# Mutating a minibinder against a transposase putative helix-turn-helix domain-containing protein

The target was a bacterial transposase putative helix-turn-helix domain-containing protein.

Target sequence: MLKFSYKFRLYPNKTHLQKLESTLELSRELYNSALLHRISAWQKARYHVTYTEQANSLVEVKQVRPEFEEVHSQVLQDVLRRLDKNFRAFFRRLGNGEKPGFPRFKGRNWYKSFCYPQSGWQFLGDRKIQISKIGIIRVKVLVSMLLG

Starting binder: QKWKNFPSAHIEWGPKGPFYLPVSVINNEEYEKEVLKEFEESVEESFEGDDEDEETKEYKEDLAEELGITVEELEKLKEKYGKDFFDVIVALLQ

Structure prediction before any mutation:
């Protein structure tokens, strides 16, 4: 049985593109700030900051920087889950005696995606996708084959 | 009215600036039919008419890349196969 991989090429207008780019940059900033938070807490107090603690702090992040309210909440939560997953992988490799890779700060060339992990998006058909906080964007479908 | 949801939506930047939404294949025959129909419509739209805007050029480049051929070769396939063009594209992906 052949499997197909599908990609939707987005054709955003200027307003949508600005919102997409802003979302990406804010996601990168949150990731790096959350990483710094974990590093500082460990260096100063040997304290392991948890995902739940960082996710709960999103309320305060939005109060200090209102632009984060223009990003779907699950997108921001996913940023923090990516960081948590990277730390879990680091500790797993360390515990297995493997060469551990400590999570790194992300420059713009190394942070190129964000994710709606569950809600906030919908494929409308007729070559349109609805993305929460962004809008409805024209798309074209590309198919590629995954060979087994 | 059915929702056409994937488990997650990844918005990713490619080299050309347009965004990709990487989509995992889901083993659901009805769902795959709908996505393949949207693929066919995307191809048909891009090869329709005389004018070629930047959006269409970018799509043709991406399609040719997925097929492992040049845009010139892709255009020749359209000219050669006409109405059967999409079937040829699907065959090349298999």
């Amino acid at each position: 049985m052949l499997k197909f991989s599908y990609k939707f090429r987005l054709y955003p207008n200027k307003t949508h593109l600005q919102k997409l780019e802003s979302t990406l940059e804010l996601s990168r900033e949150l990731y790096n700030s959350a990483l710094l938070h974990r590093i500082s807490a460990w260096q100063k107090a040997r304290y392991h900051v948890t995902y739940t603690e960082q996710a709960n702090s999103l309320v305060e992040v939005k109060q200090v920087r209102p632009e984060f309210e223009e990003v779907h909440s699950q997108v921001l939560q996913d940023v923090l889950r990516r960081l948590d997953k990277n730390f879990r992988a680091f500790f797993r490799r360390l515990g297995n005696g493997e060469k551990p890779g400590f999570p790194r700060f992300k420059g713009r060339n190394w942070y190129k995606s964000f994710c709606y992990p569950q809600s906030g998006w919908q494929f409308l058909g007729d070559r349109k996708i609805q993305i929460s906080k962004i809008g409805i964007i024209r798309v074209k479908v590309l198919v590629s084959m995954l060979l087994g | 009215q059915k929702w056409k949801n994937f488990p997650s939506a990844h918005i990713e930047w490619g080299p050309k600036g347009p965004f990709y939404l990487p989509v995992s294949v889901i083993n659901n025959e009805e769902y795959e039919k709908e996505v393949l129909k949207e693929f066919e419509e995307s191809v048909e739209e891009s090869f329709e008419g005389d004018d070629e805007d930047e959006e269409t050029k970018e799509y043709k480049e991406d399609l040719a890349e997925e097929l492992g051929i040049t845009v010139e070769e892709l255009e020749k396939l359209k000219e050669k196969y006409g109405k059967d063009f999409f079937d040829v594209i699907v065959a090349l992906l298999q």

All structures and mutational effects were computed predictions rather than measurements.

## S42W and E66Y

With S42W and E66Y in place, the binder was predicted to bind far worse than the starting design, which remained the running best. Binder S42, on helix 1, had hydrogen-bonded to the backbone of target V141, while binder E66, on helix 2, had formed a salt bridge with target K7. The variant could not be placed reliably, so crowding and lost charge pairing were only possible causes.

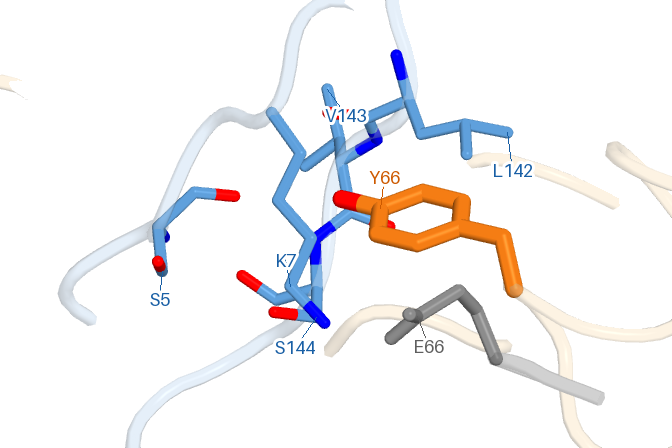
E66Y is overlaid on the earlier pose near target K7, L142 and V143, with the old side chain gray, the new one orange and target residues blue. Throughout, dashed lines are the polar contacts of just the one model drawn; the text counts only contacts that most of the models share.

## F39K, S42V, T56F and Y59F

F39K, S42V, T56F and Y59F seemed to diminish predicted affinity greatly. Binder F39, on helix 1, had covered target V141, L142 and V143, a hydrophobic stretch ill suited to lysine. No dependable complex emerged to test that explanation.

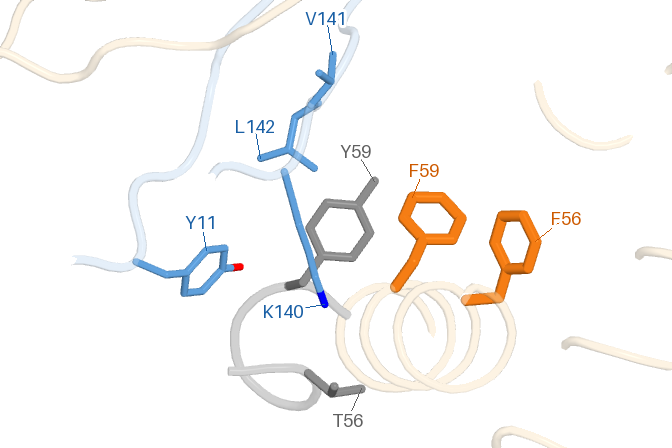
Y59F and T56F are overlaid on the earlier pose beside target Y11, K140 and L142.

## K4E, E38K, Y59A and E66Q

K4E, E38K, Y59A and E66Q left the binder with much weaker predicted binding and no trustworthy pose. Binder E38 had hydrogen-bonded to the backbone of target D126 and R127, and binder Y59 had rested against target K140 and L142. Lysine cannot accept hydrogen bonds and alanine cannot fill a ring's space, so either mutation may have contributed.

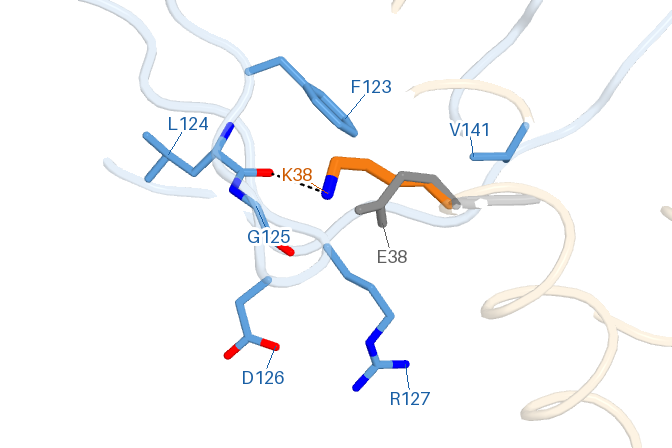
E38K is shown with target F123, D126 and R127.

## N27L, E38H, E55Q and D62N

Predicted affinity was severely compromised by N27L, E38H, E55Q and D62N, and the binding mode was unresolved. On helix 2, binder E55 and D62 had formed salt bridges with target R138 and R9, respectively. Amides keep roughly the shape of these acids without their charge, which may have mattered alongside the loss of binder E38.

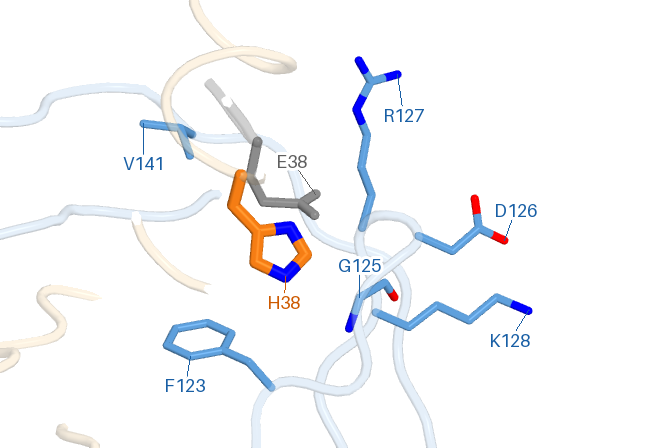
E38H is shown beside target F123, D126 and R127.

## Y20K, S42R, E45K and E55P

Carrying Y20K, S42R, E45K and E55P, the binder was expected to bind far worse. Binder E45 had paired with target R127 and R138, so added positive charge there plausibly caused repulsion, while proline may have distorted helix 2. Without a reliable structure, both ideas remained inferences.

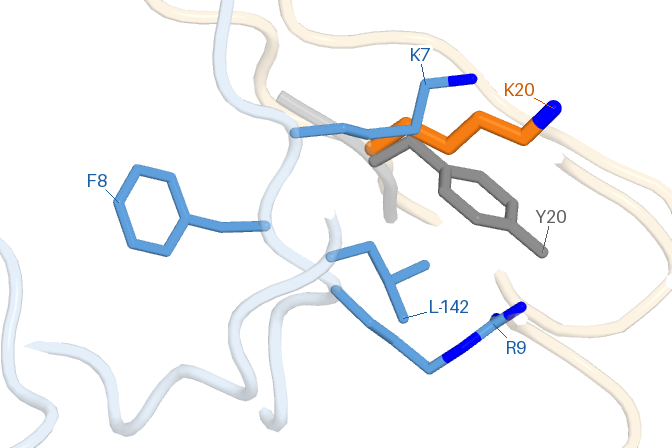
Y20K is shown with target K7, F8 and R9.

## L21V, V25E, S42A and Y59F

L21V, V25E, S42A and Y59F seemed to leave predicted affinity about intact, and the starting design was retained. Binder F59 still lay against target K140 and L142, although binder positions 42 and 59 no longer hydrogen-bonded to target V141, suggesting that their hydroxyls were dispensable. Binder position 25 lost contact with target Y6, which binder E32 now met.

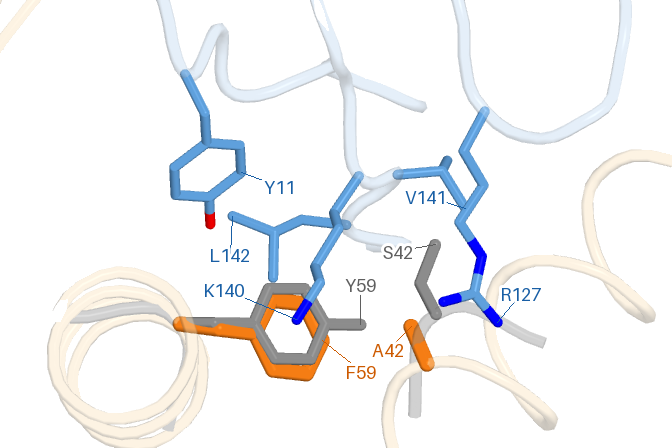
Y59F and S42A are shown with target R127, K140, V141 and L142.

## F6G, S8T, V25T and E41F

F6G, S8T, V25T and E41F left modelled binding about as tight and were not carried forward. Glycine at binder position 6 surrendered most of the contact with target W121, while binder T8 gained a hydrogen bond to the backbone of target P117. Binder I11 exchanged target L10 for L20, Y116 and I131, so gains and losses may have cancelled.

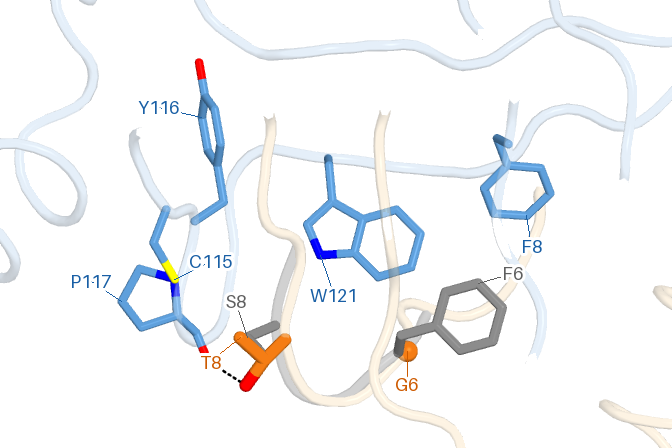
S8T and F6G are shown with target Y116, P117 and W121.

## N5E and E58S

Predicted affinity improved with N5E and E58S, and this design became the running best. Before and after, binder loop position 5 had no stable partner, and binder position 58 only grazed target Y11. Elsewhere, binder Y20 replaced binder E38 against target F123, binder L36 reached target V143, and binder S42 lost its hold on target K140 and V141. These contacts did not clearly explain the gain.

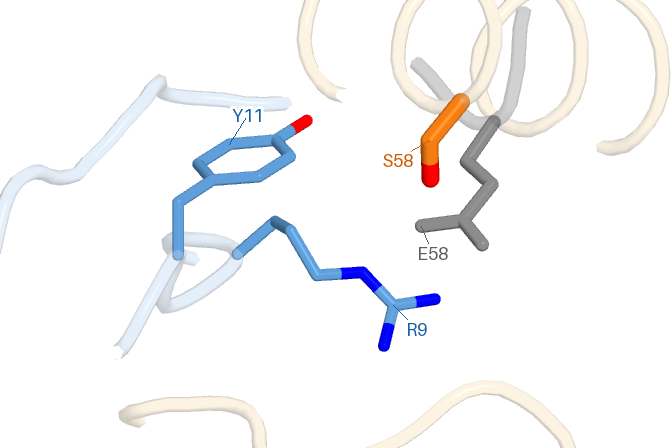
E58S is shown with target R9 and Y11.

## I11W, I26L, E45R and S58A

With I11W, I26L, E45R and S58A added, the binder was predicted to bind far worse than the running best and could not be positioned with confidence. Binder I11, on strand 1, had sat against target F114, where tryptophan may have been too large. E45R also put a like charge in place of the partner of target R127.

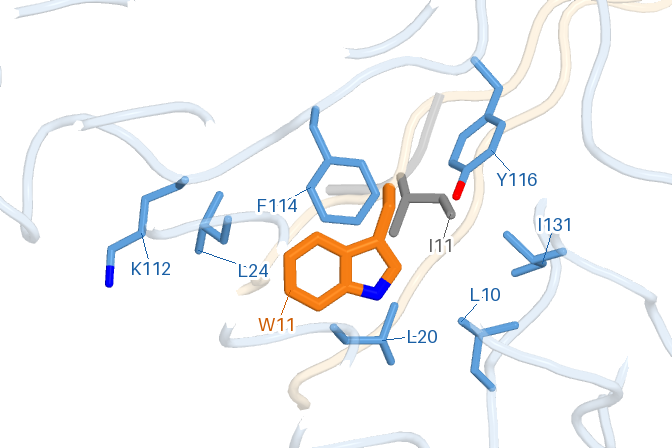
I11W is shown among target L10, L20, F114, Y116 and I131.

## S8N, K16Y, P18V and E45R

S8N, K16Y, P18V and E45R appeared to reduce computed affinity sharply, leaving no credible pose. Binder P18, on strand 2, had met target L10 through both backbone and ring. Disturbing that fit or reversing the charge facing target R127 could have been responsible, but neither was tested alone.

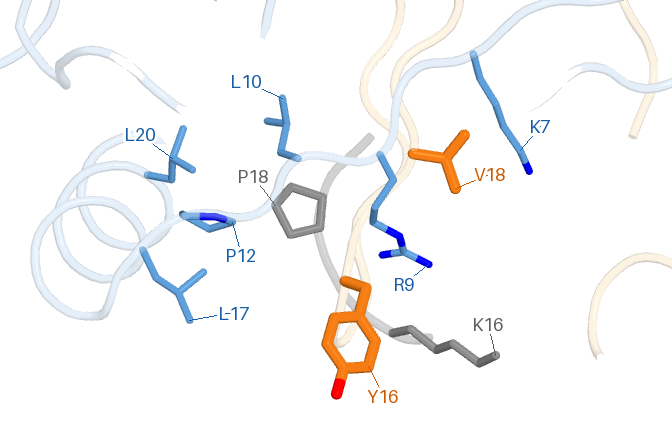
P18V and K16Y are overlaid on the earlier pose near target R9, L10 and L17.

## L36N and E55R

L36N and E55R left the binder holding the target far less tightly in the prediction. Binder N36 lost the leucine's hydrophobic contact with target V143. Binder R55 still touched target Y11, but the salt bridge to target R138 gave way to a close approach of positive charges. Both changes plausibly contributed.

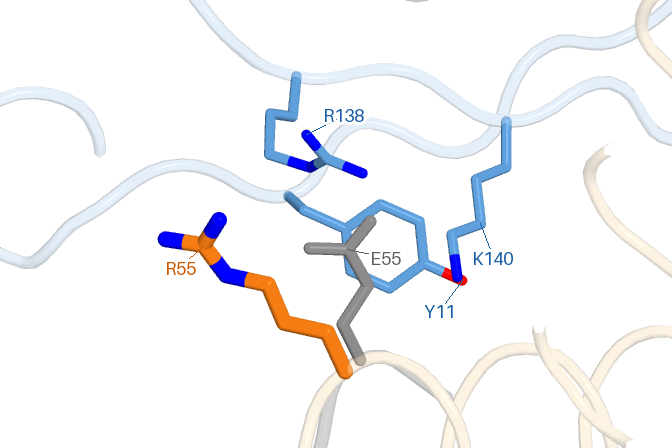
E55R is shown with target Y11, R138 and K140.

## A9L, F39Y, E55D and L93R

Predicted affinity was compromised by A9L, F39Y, E55D and L93R. Binder L9 added side-chain contacts with target Y116, I129 and I131, while binder Y39 and D55 kept their predecessors' partners. Binder R93 traded hydrophobic contact with target V143 for hydrogen bonds to the backbone of V143 and S144. That trade may have been costly, but the contacts identified no clear cause.

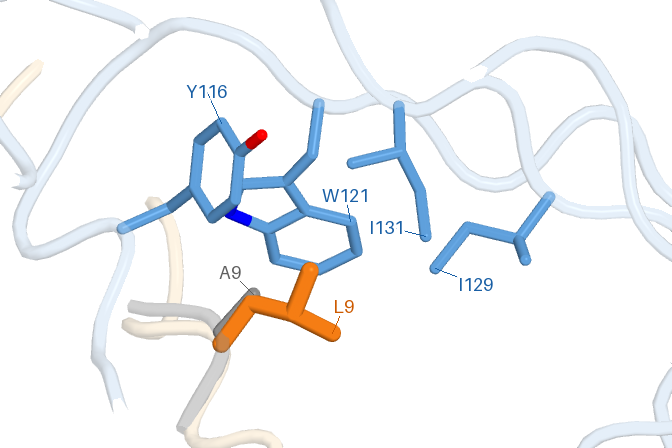
A9L is shown with target Y116, W121, I129 and I131.

## W13V, G17R, Y20F and P22N

With W13V, G17R, Y20F and P22N in its strands, the binder was predicted to bind better, in a shifted pose, and became the running best. The smaller binder V13 gave up target L20, E21 and F114 but kept L24 and the backbone pairing with K112. Binder R17 formed a salt bridge with target E21, despite lying near the positive target K112.

Binder position 20 moved from target F8, L10, F123 and I129 to K7, R9 and L142, and binder position 22 moved from target Y6 and F8 to K7. Because neighbouring strand residues point in opposite directions, this suggested a new strand register. The gain may have come from that rearrangement, and no single mutation could be credited.

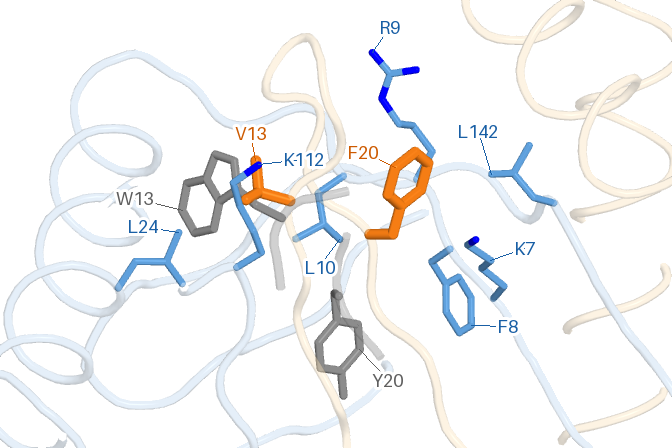
Y20F and W13V are shown near target K7, R9, L24 and K112, with the old binder overlaid on the new pose.

## P7Y, F20V, E32F and S42A

P7Y, F20V, E32F and S42A seemed to lower predicted affinity steeply, and the pose became uncertain. Binder P7 had paired with the backbone of target Q118, and binder E32 had touched target F4. Valine may have been too small to replace binder F20 across target K7, R9 and L142, although the effects could not be separated.

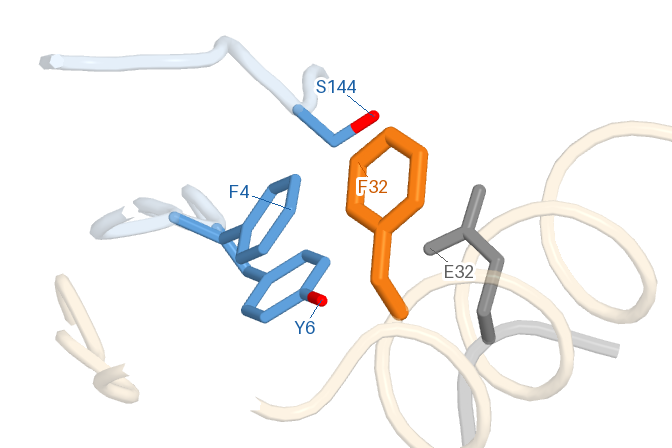
E32F is shown with target F4, Y6 and S144.

## L21V and E32F

L21V and E32F left modelled binding much weaker. Binder V21 stayed paired with target F8, and binder F32 extended from target F4 to Y6 and M145. However, binder V25 lost target Y6, and binder E38 lost its hydrogen bonds to target D126 and R127. The new ring may have displaced helix 1. L21V had been tolerated earlier, but with other mutations and before the pose shifted.

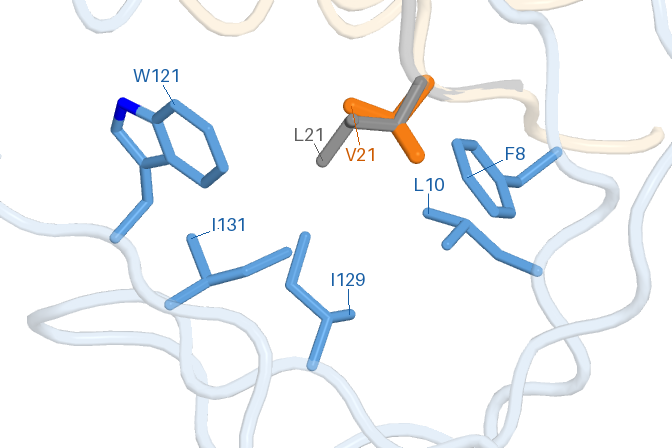
L21V is shown with target F8, L10 and I129.

## E12M and V25L

Expected affinity was heavily compromised by E12M and V25L. Binder M12 met target S113 in place of the salt bridge to target K7, and the side chain at binder position 25 moved from target Y6 to F4. The pose shifted, and binder F20 and N22 also left target K7, suggesting that the charge pair had helped position the strands.

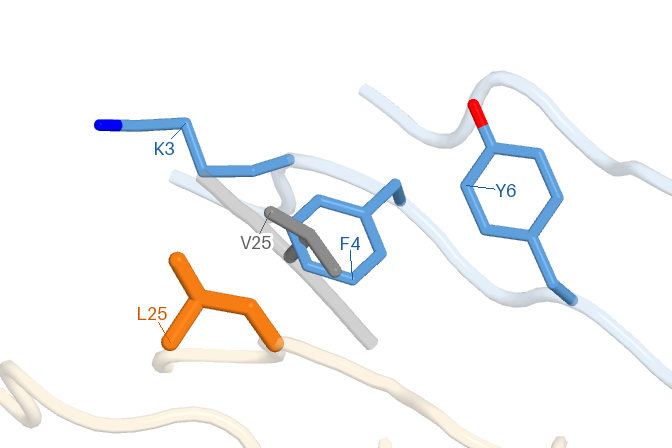
V25L is shown with target K3, F4 and Y6.

## The final design and what the predictions favored

The best design carried N5E, W13V, G17R, Y20F, P22N and E58S. It was predicted to bind far better than the start, with a confidently modelled interface.

Final binder: QKWKEFPSAHIEVGPKRPFFLNVSVINNEEYEKEVLKEFEESVEESFEGDDEDEETKSYKEDLAEELGITVEELEKLKEKYGKDFFDVIVALLQ

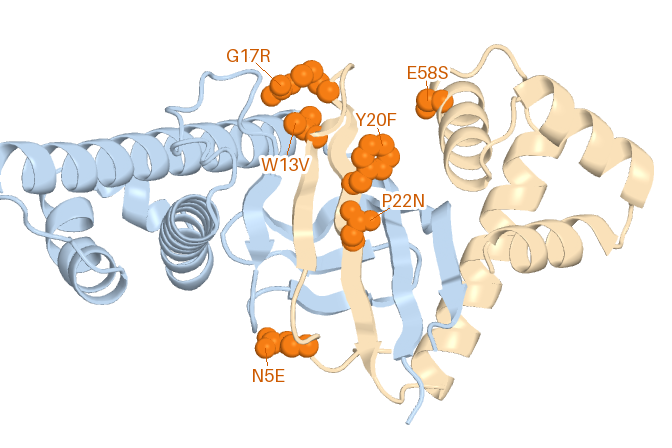
The final complex is shown with the target pale blue, the binder pale orange and side chains that differ from the start as orange spheres.

The predictions favored binder strands paired with the target backbone: A9, I11 and V13 along target Y116, F114 and K112, and binder F19, L21, V23 and V25 along target L10, F8, Y6 and F4. Hydrophobic side chains suited these binder positions, supported by an aromatic residue at 20, an acid at 12 facing target K7 and arginine at 17 facing target E21.

On the binder's helices, they favored glutamate at 38 for the backbone of target D126 and R127, and acids at 45, 55, 62 and 66 for target R127, R138, R9 and K7. Aromatic rings at binder positions 39 and 59 and leucine at 93 covered the target stretch from K140 to S144, whereas the hydroxyls of binder S42 and Y59 appeared optional in the starting design.

Designs that neutralized or reversed those acids, put positive charge at binder position 39 or 93, or added bulky rings at 11, 32 or 42 were disfavored, although each such change came with other mutations. Extra local contact did not reliably improve predicted binding.